Shaping a minibinder against a plasmid stabilization protein

The target was a plasmid stabilization protein, or possibly one domain of it, from unclassified Actinomycetota. Its site was a largely helical surface, with aromatic and aliphatic side chains bordered by arginines and glutamates.

Target sequence: MKVTWAPLAREQTANAFAYISAERPSAALRWFEEIVERAGSLSDFPDMGRMMREAGRPEVREVIIEPYRLIYRRDSDEVVIMGVFHSRQV

Starting binder sequence: MSRRLRRELRRVYEEAVERHGDDEMAVLAELAKFLRRRVEEDPDGAPLLKQAIAQLRALMKESGSFRRYLDDYFEEVEEEEEEE

Predicted structure:
Amino acid sequence: MKVTWAPLAREQTANAFAYISAERPSAALRWFEEIVERAGSLSDFPDMGRMMREAGRPEVREVIIEPYRLIYRRDSDEVVIMGVFHSRQV
Amino acid sequence: MSRRLRRELRRVYEEAVERHGDDEMAVLAELAKFLRRRVEEDPDGAPLLKQAIAQLRALMKESGSFRRYLDDYFEEVEEEEEEE
């Protein structure tokens, strides 16, 4: 199954990366590697995330990569990474 | 340090493109992995490591033309090395 990153998700990832990197660049690099690895695993396991109750739609799911949440939409042939949010902002 | 670092980054990039094709975030993650190892091996890291990390952030926002941007970057570095 193909995994695609929406432009907003890319922007939010870059912003989170910059925020973490201001304190510890190695931590930001590790976090980014983990975000991408977790998103890539959705290719094989598109249902591994939890349903995002706030969205009210079963196809919208989330994976927690503290302190952030990766929000994605699961379609029949594709996973779209829709956003990356800090957990305390939702 | 800088010439060797740039050569290794180009190699990692080329190998990542072979493995991931147009999956731009996966390519960037391979570069991030390389950079993290260099930071961990040498905590006093060269200014070029900090520059490479900042460029990684900029590339996360690039869509559609990402590969051309990286190819141009590595070509520019190569030209600087040859002008000595």
């Amino acid at each position: 199954m193909k995994v695609t990153w929406a432009p907003l998700a890319r922007e939010q990832t870059a912003n989170a990366f910059a925020y973490i990197s201001a304190e510890r660049p190695s931590a930001a690099l590790r976090w980014f590697e983990e975000i991408v690895e977790r998103a890539g695993s959705l290719s094989d396991f598109p249902d591994m995330g939890r349903m995002m109750r706030e969205a009210g739609r079963p196809e919208v799911r989330e994976v927690i990569i503290e302190p952030y949440r990766l929000i994605y939409r699961r379609d029949s042939d594709e996973v779209v990474i829709m956003g990356v949010f800090h957990s305390r902002q939702v | 340090m800088s010439r060797r670092l740039r050569r290794e980054l180009r190699r990692v990039y080329e190998e990542a493109v072979e493995r991931h094709g147009d999956d731009e975030m996966a390519v960037l993650a391979e570069l991030a992995k390389f950079l993290r190892r260099r930071v961990e091996e040498d905590p006093d890291g060269a200014p070029l490591l900090k520059q490479a990390i900042a460029q990684l952030r900029a590339l996360m926002k690039e869509s559609g033309s990402f590969r051309r941007y990286l190819d141009d970057y590595f070509e520019e570095v190569e030209e600087e090395e040859e002008e000595e």

All structures and outcomes were computed, not measured in experiments. The 84-residue binder initially met the site with its second and third helices. Binder M25 lay against target W5, R10 and F32, and binder M60 against target T13, A14, F17 and F32. Salt bridges joined binder E24 to target R10 and binder R36 to target E33. Each candidate was made by mutating the incumbent, the best binder so far.

The first candidate combined A26H, K33R and K61E, and ranked about level with the start. In helix 2, H26 leaned on target V36 and R33 formed a salt bridge with target E33. In helix 3, E61 kept the lysine's contact with target A14 but lost target E11, plausibly through charge repulsion. The mutations were not retained.

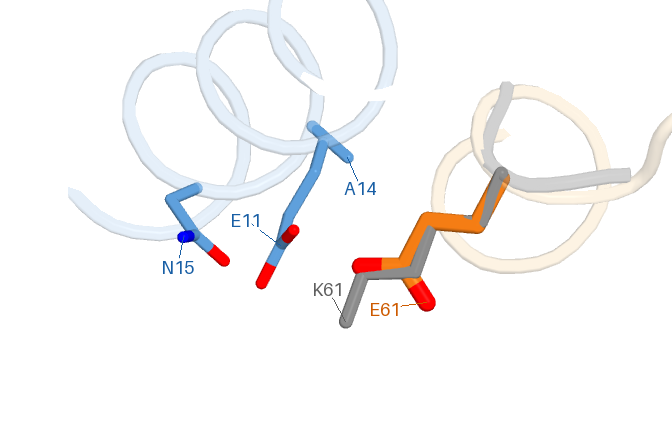
K61E is shown beside target E11, A14 and N15, with the old side chain gray, the new one orange and target residues blue. The close-ups each come from a single predicted structure, whose polar contacts are dashed; the discussion ignores those that don't recur across predictions.

With Y13F, M25S and M60H, predicted affinity fell sharply. Binder Y13, in helix 1, had made no lasting target contact, whereas both methionines had covered nonpolar surface. The candidate could not be placed reliably, so its contacts were unknown and no single mutation could be blamed.

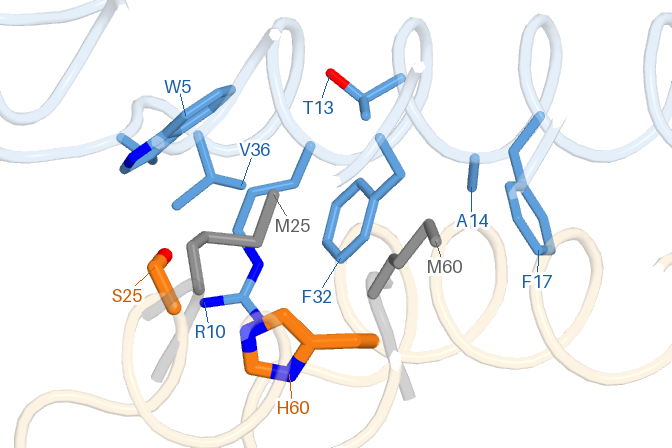
M60H and M25S are overlaid on the earlier pose, near target W5, R10, T13, A14, F17, F32 and V36.

L49K left the ranking essentially unchanged. Neither leucine nor lysine at this helix 3 position engaged the target steadily, which probably explained the tolerance. The start remained the incumbent.

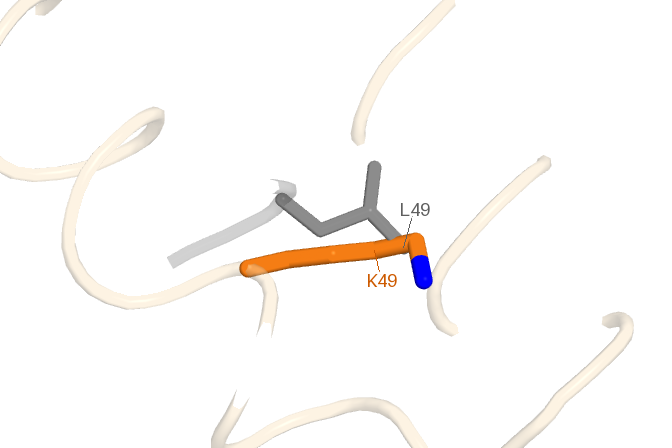
L49K is shown with no target residue near enough to draw.

V39A was predicted to bind better and became the incumbent. This helix 2 valine had only grazed target S26, and alanine made no steady contact. Elsewhere, however, binder E40 gained a hydrogen bond to target S26, binder K33 a backbone hydrogen bond to target E33, and binder L49 a contact with target P25. Some contacts disappeared, including that of binder L35 with target L29. The smaller side chain may have let its neighbours settle more favourably.

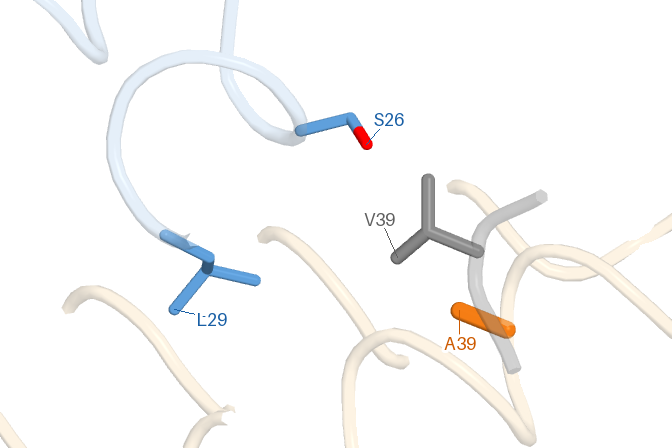
V39A is shown beside target S26 and L29.

The modelled interface deteriorated with R36T, M60I and F66A. The short T36 still touched target L29 but lost the arginine's salt bridge to target E33, and A66, in helix 4, gave up the phenylalanine's contact with target R10. Binder I60 retained the methionine's partners. This suggested that the shortened side chains were costly, although neither was tested alone.

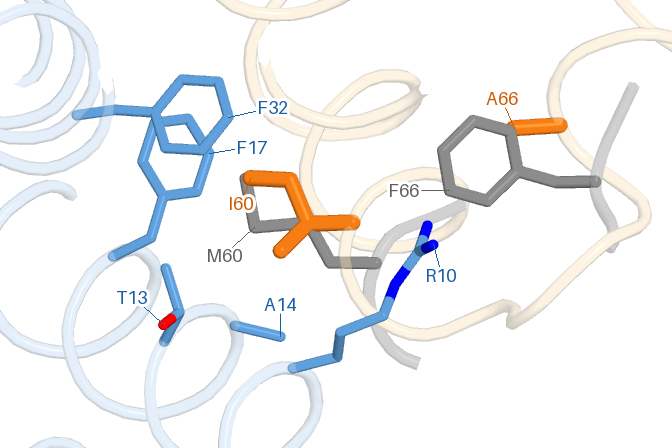
M60I and F66A appear with target R10, T13, A14, F17 and F32.

M25S alone ranked far lower than the incumbent. Methionine had rested on target W5, R10, T13 and F32, whereas serine merely brushed target W5, V36 and G40. Helix 2 also changed partners, with binder A29 moving from target V36 to E37. In this setting, the serine apparently offered too little in exchange for the lost nonpolar contact.

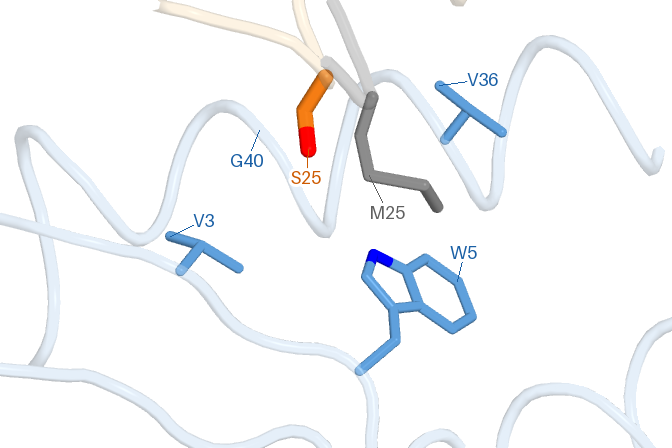
M25S appears near target V3, W5, V36 and G40, with the old binder overlaid on the new pose.

A candidate carrying M25I, L28V and G64R was expected to be a much weaker binder. I25 traded target T13 for V36, and binder V28 stayed against target F32. The loop residue R64 lost glycine's backbone hydrogen bond to target R10, and the bond from binder E62 went too. Glycine permits unusual backbone angles, so its replacement may have distorted the loop, though the helix mutations could also have contributed.

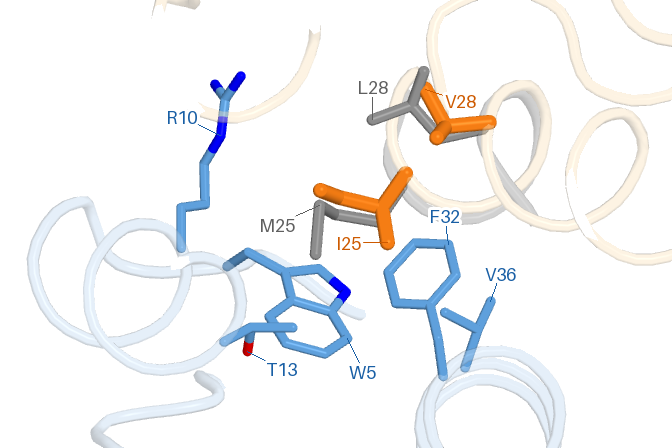
M25I and L28V are shown with target W5, R10, T13, F32 and V36.

Predicted affinity held about steady with A26S, L49F and F66I. The larger F49 extended from target P25 onto S26 and L29, while binder I66 nearly lost touch with target R10. Binder S26, like the alanine before it, only skimmed target V36. Gains and losses may have cancelled, and the incumbent stayed.

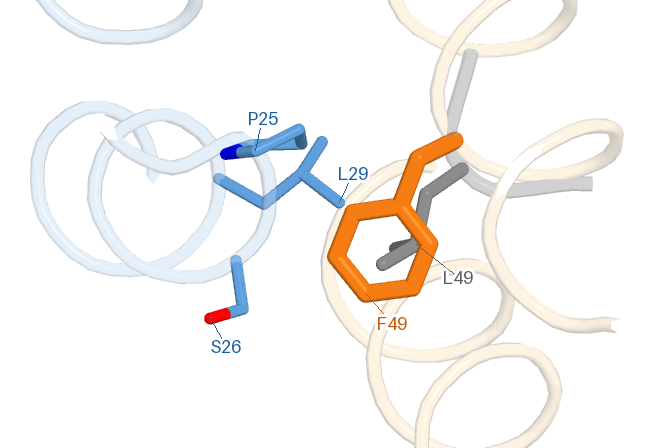
L49F appears beside target P25, S26 and L29.

M60H by itself was predicted to bind far worse. Methionine had spanned target T13, A14, F17 and F32, but histidine kept only A14. A rigid, polar ring was probably a poor substitute for a flexible, nonpolar chain against the target's phenylalanines.

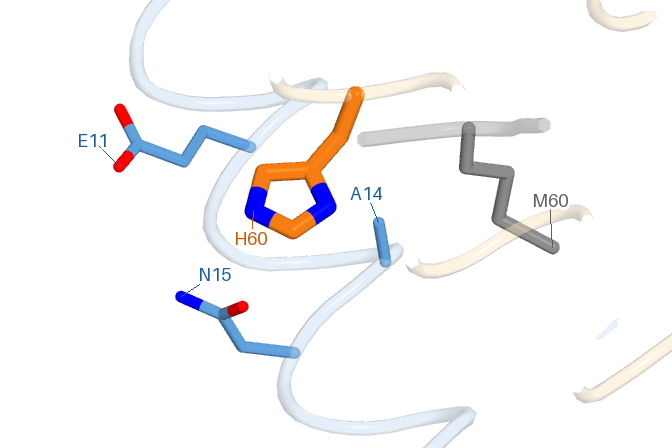
M60H appears near target E11, A14 and N15, with the old binder overlaid on the new pose.

Together, K33R, R57A and M60F ranked much lower. R33 preserved the lysine's contacts, while A57, in helix 3, touched target A14 instead of F17 and A18. Binder F60 reached target W5 and R10 but left F17, and binder M25 lost target T13 and F32. The bulky ring may have crowded that methionine, although its effect could not be separated from those of the other mutations.

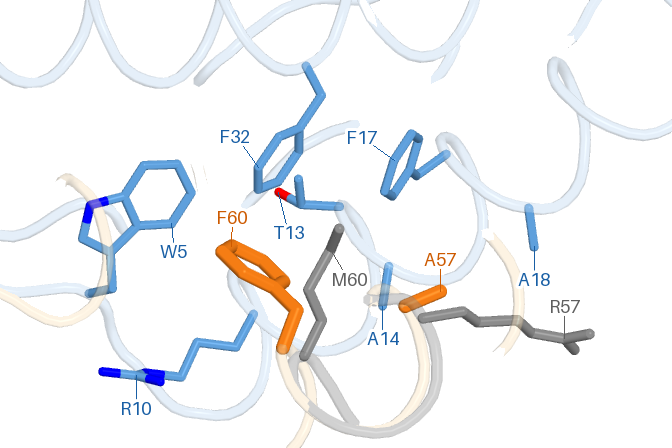
M60F and R57A are shown with target W5, R10, T13, A14, F17, A18 and F32.

With A26V, E40L and E62A, predicted affinity fell. V26 still scarcely reached target V36. Binder E40, in helix 2, had made a hydrogen bond to target S26 and a salt bridge to target R30, neither of which a leucine side chain could supply. In the loop, A62 lost the backbone hydrogen bond to target R10. These missing polar links were a likely cause.

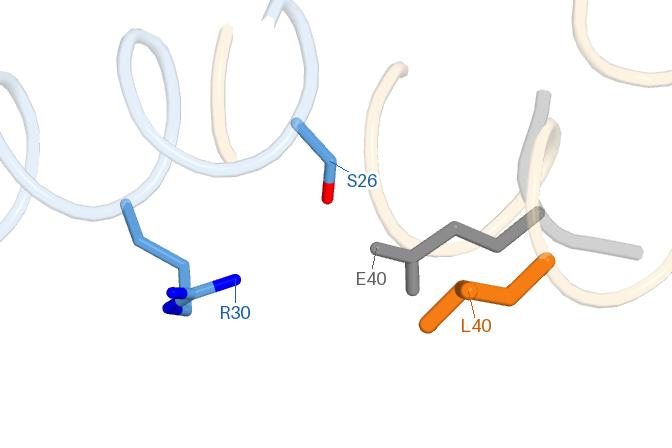
E40L appears beside target S26 and R30.

L49K, now made on the V39A incumbent, ranked lower. Leucine here rested on target P25. Lysine kept that contact and hydrogen-bonded to target S26, but binder E40 lost its own bond to that serine. A substitution tolerated earlier had become costly, perhaps because the position now belonged to the interface.

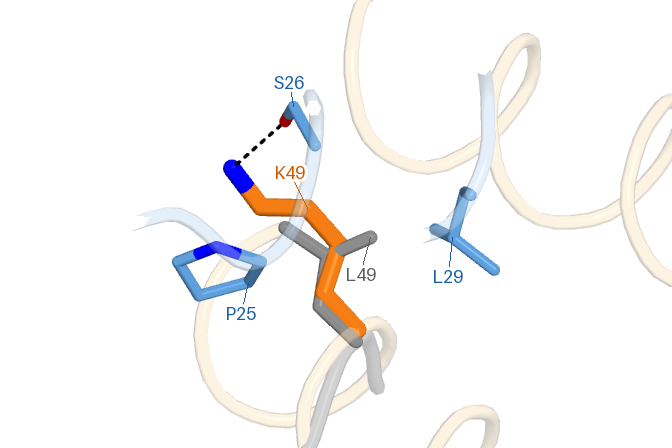
L49K is shown with target P25, S26 and L29.

With D23N, M25S and R57K, the modelled interface improved greatly, and this candidate became the incumbent. The loop residue D23 had hardly touched target W5, but N23 lay against target G40 and hydrogen-bonded to its backbone. Binder S25 exchanged methionine's broad contacts for a hydrogen bond to target W5 and contact with target A39. Binder K57 met target A14 instead of F17 and A18, and binder E24 lost its salt bridge to target R10.

Helix 2 gained the same partners as with M25S alone, so that shift could not by itself explain the improvement. The difference lay with D23N, R57K or both. Plausibly, the asparagine secured an arrangement in which the serine could make its hydrogen bond.

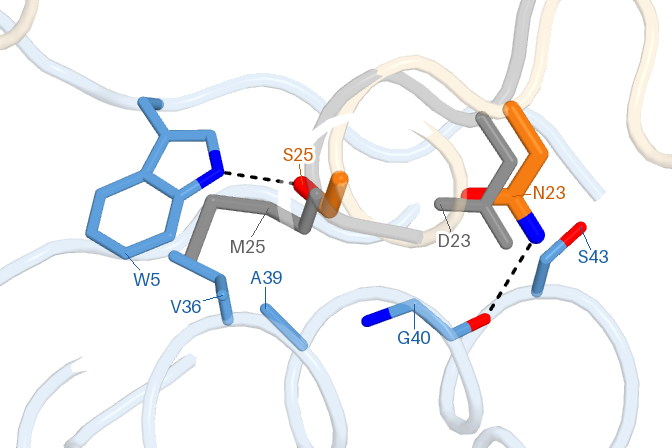
M25S and D23N appear near target W5, V36, A39, G40 and S43, with the old binder overlaid on the new pose.

The combination of R19E, M60H and F66T was predicted to bind much worse. In the new incumbent, M60 lay against target W5, R10, T13 and F32, and binder F66 also covered target W5 and R10. Binder R19, in helix 1, had no stable target contact. No dependable binding arrangement emerged, possibly because polar replacements disrupted that shared patch.

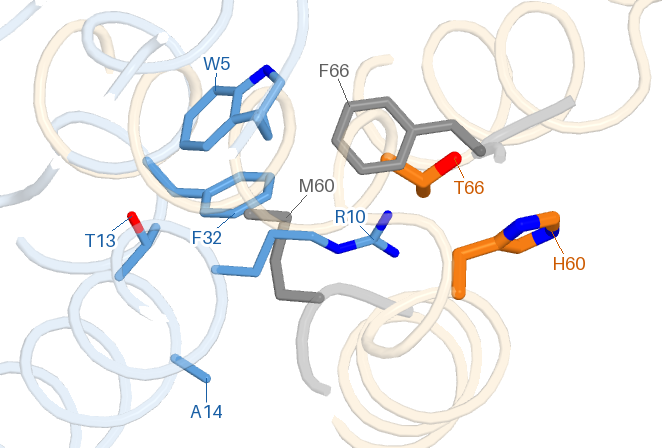
M60H and F66T are overlaid on the earlier pose, near target W5, R10, T13, A14 and F32.

K33R, A39V and M60H sent predicted affinity steeply down. They altered a contact with target E33, reversed the earlier V39A mutation and removed the methionine from the nonpolar patch. The binder's placement was too uncertain for new contacts to be read.

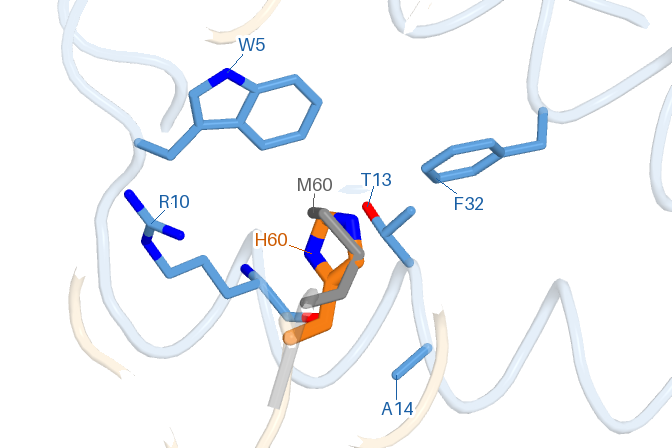
M60H is shown beside target W5, R10, T13, A14 and F32.

A candidate with R19E, K33R and M60H also ranked far lower. Binder A39 and F66 were intact this time, yet the complex again lacked a trustworthy geometry. Suspicion therefore fell on the recurring histidine.

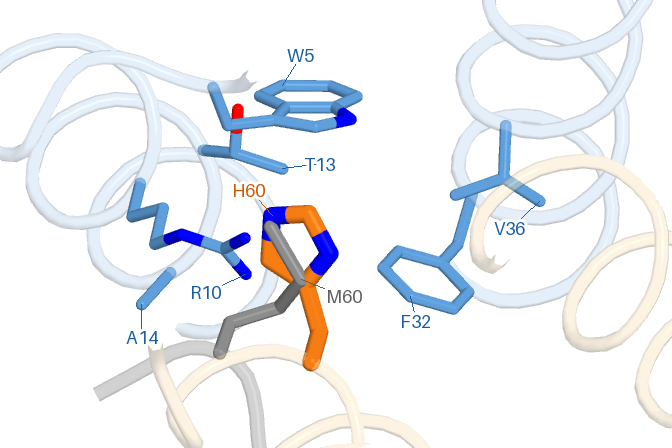
M60H appears with target W5, R10, T13, A14, F32 and V36.

S65G was expected to give a weaker binder. The loop serine had lightly touched target R10, glycine made no persistent contact, and binder M60 gained target A14. These small changes did not explain the result, though added loop flexibility was one possibility.

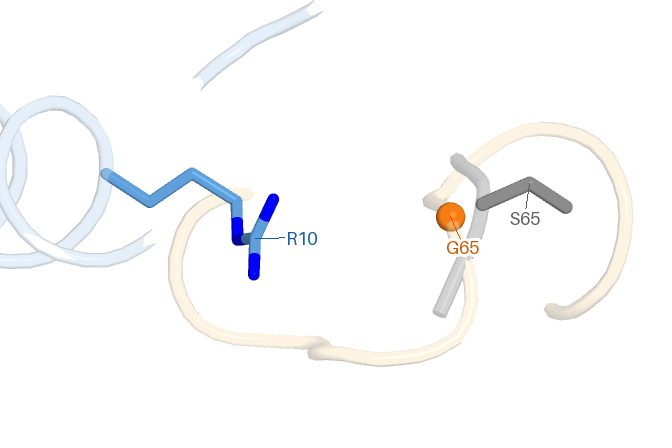
S65G is shown beside target R10.

When M60H was made alone on this incumbent, the modelled interface deteriorated severely. With methionine no longer bridging target W5, R10, T13 and F32, the binder could not be positioned with confidence. The mutation had now caused a large loss by itself in both backgrounds, consistent with a need for nonpolar packing here.

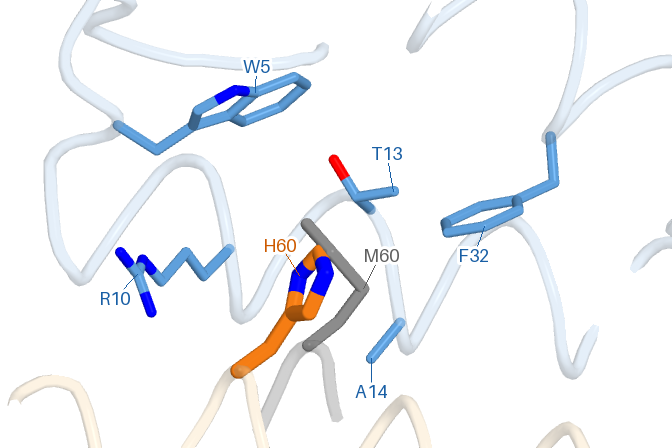
M60H appears among target W5, R10, T13, A14 and F32.

K33R alone made no appreciable difference to the ranking. Arginine kept the lysine's contact with target E33 and added salt bridges to target E33 and E37. Such pairs can yield little when they must compete with water, which may have been the case here. The mutation was not retained.

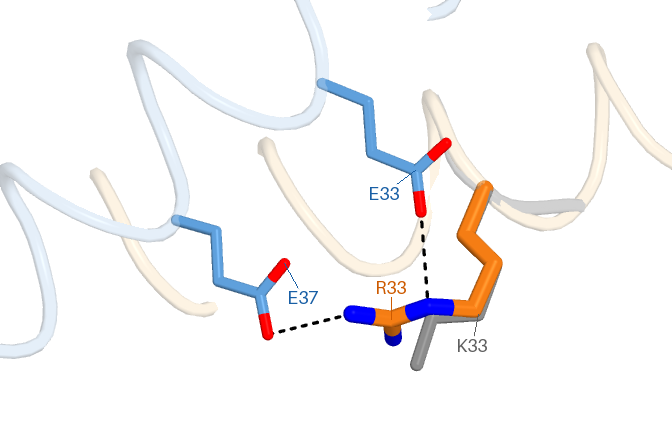
K33R is shown beside target E33 and E37.

The best design overall carried D23N, M25S, V39A and R57K. It ranked far higher than the start, and its interface was predicted with confidence.

Final binder sequence: MSRRLRRELRRVYEEAVERHGDNESAVLAELAKFLRRRAEEDPDGAPLLKQAIAQLKALMKESGSFRRYLDDYFEEVEEEEEEE

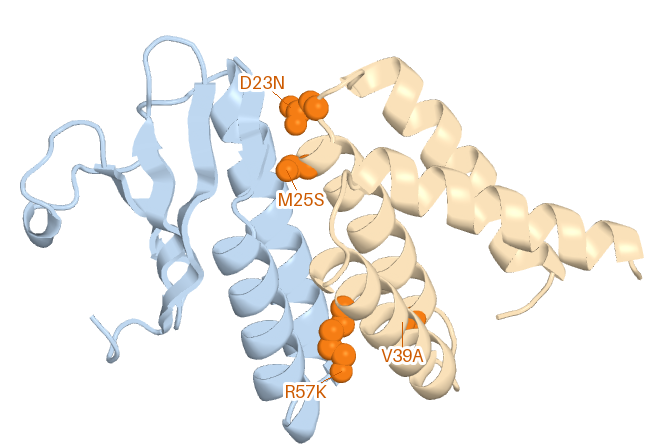
The whole final complex is shown with the target pale blue, the binder pale orange and side chains changed from the start as orange spheres.

Above all, the predictions favoured a flexible, nonpolar methionine at binder position 60, against target W5, R10, T13 and F32. In the best design, binder L28, L49, I53, L56 and F66 extended this nonpolar cover, and binder L59, M60, E62 and G64 made backbone hydrogen bonds to target R10. The predictions also favoured a small alanine at binder position 39, and the polar pair N23 and S25, hydrogen-bonded to target G40 and W5, as a set with binder K57. Binder R36 and E40 supplied charges complementary to target E33 and R30.

The clearest things to avoid were histidine at binder position 60, serine at 25 without its companion mutations, glycine at 65, and lysine at 49 once that position touched the target. Replacing binder R36, E40, E62 or G64, or putting isoleucine or phenylalanine at 60, also accompanied lower predicted affinity, though these were tried only in combinations. Extra salt bridges from binder position 33 brought no predicted gain.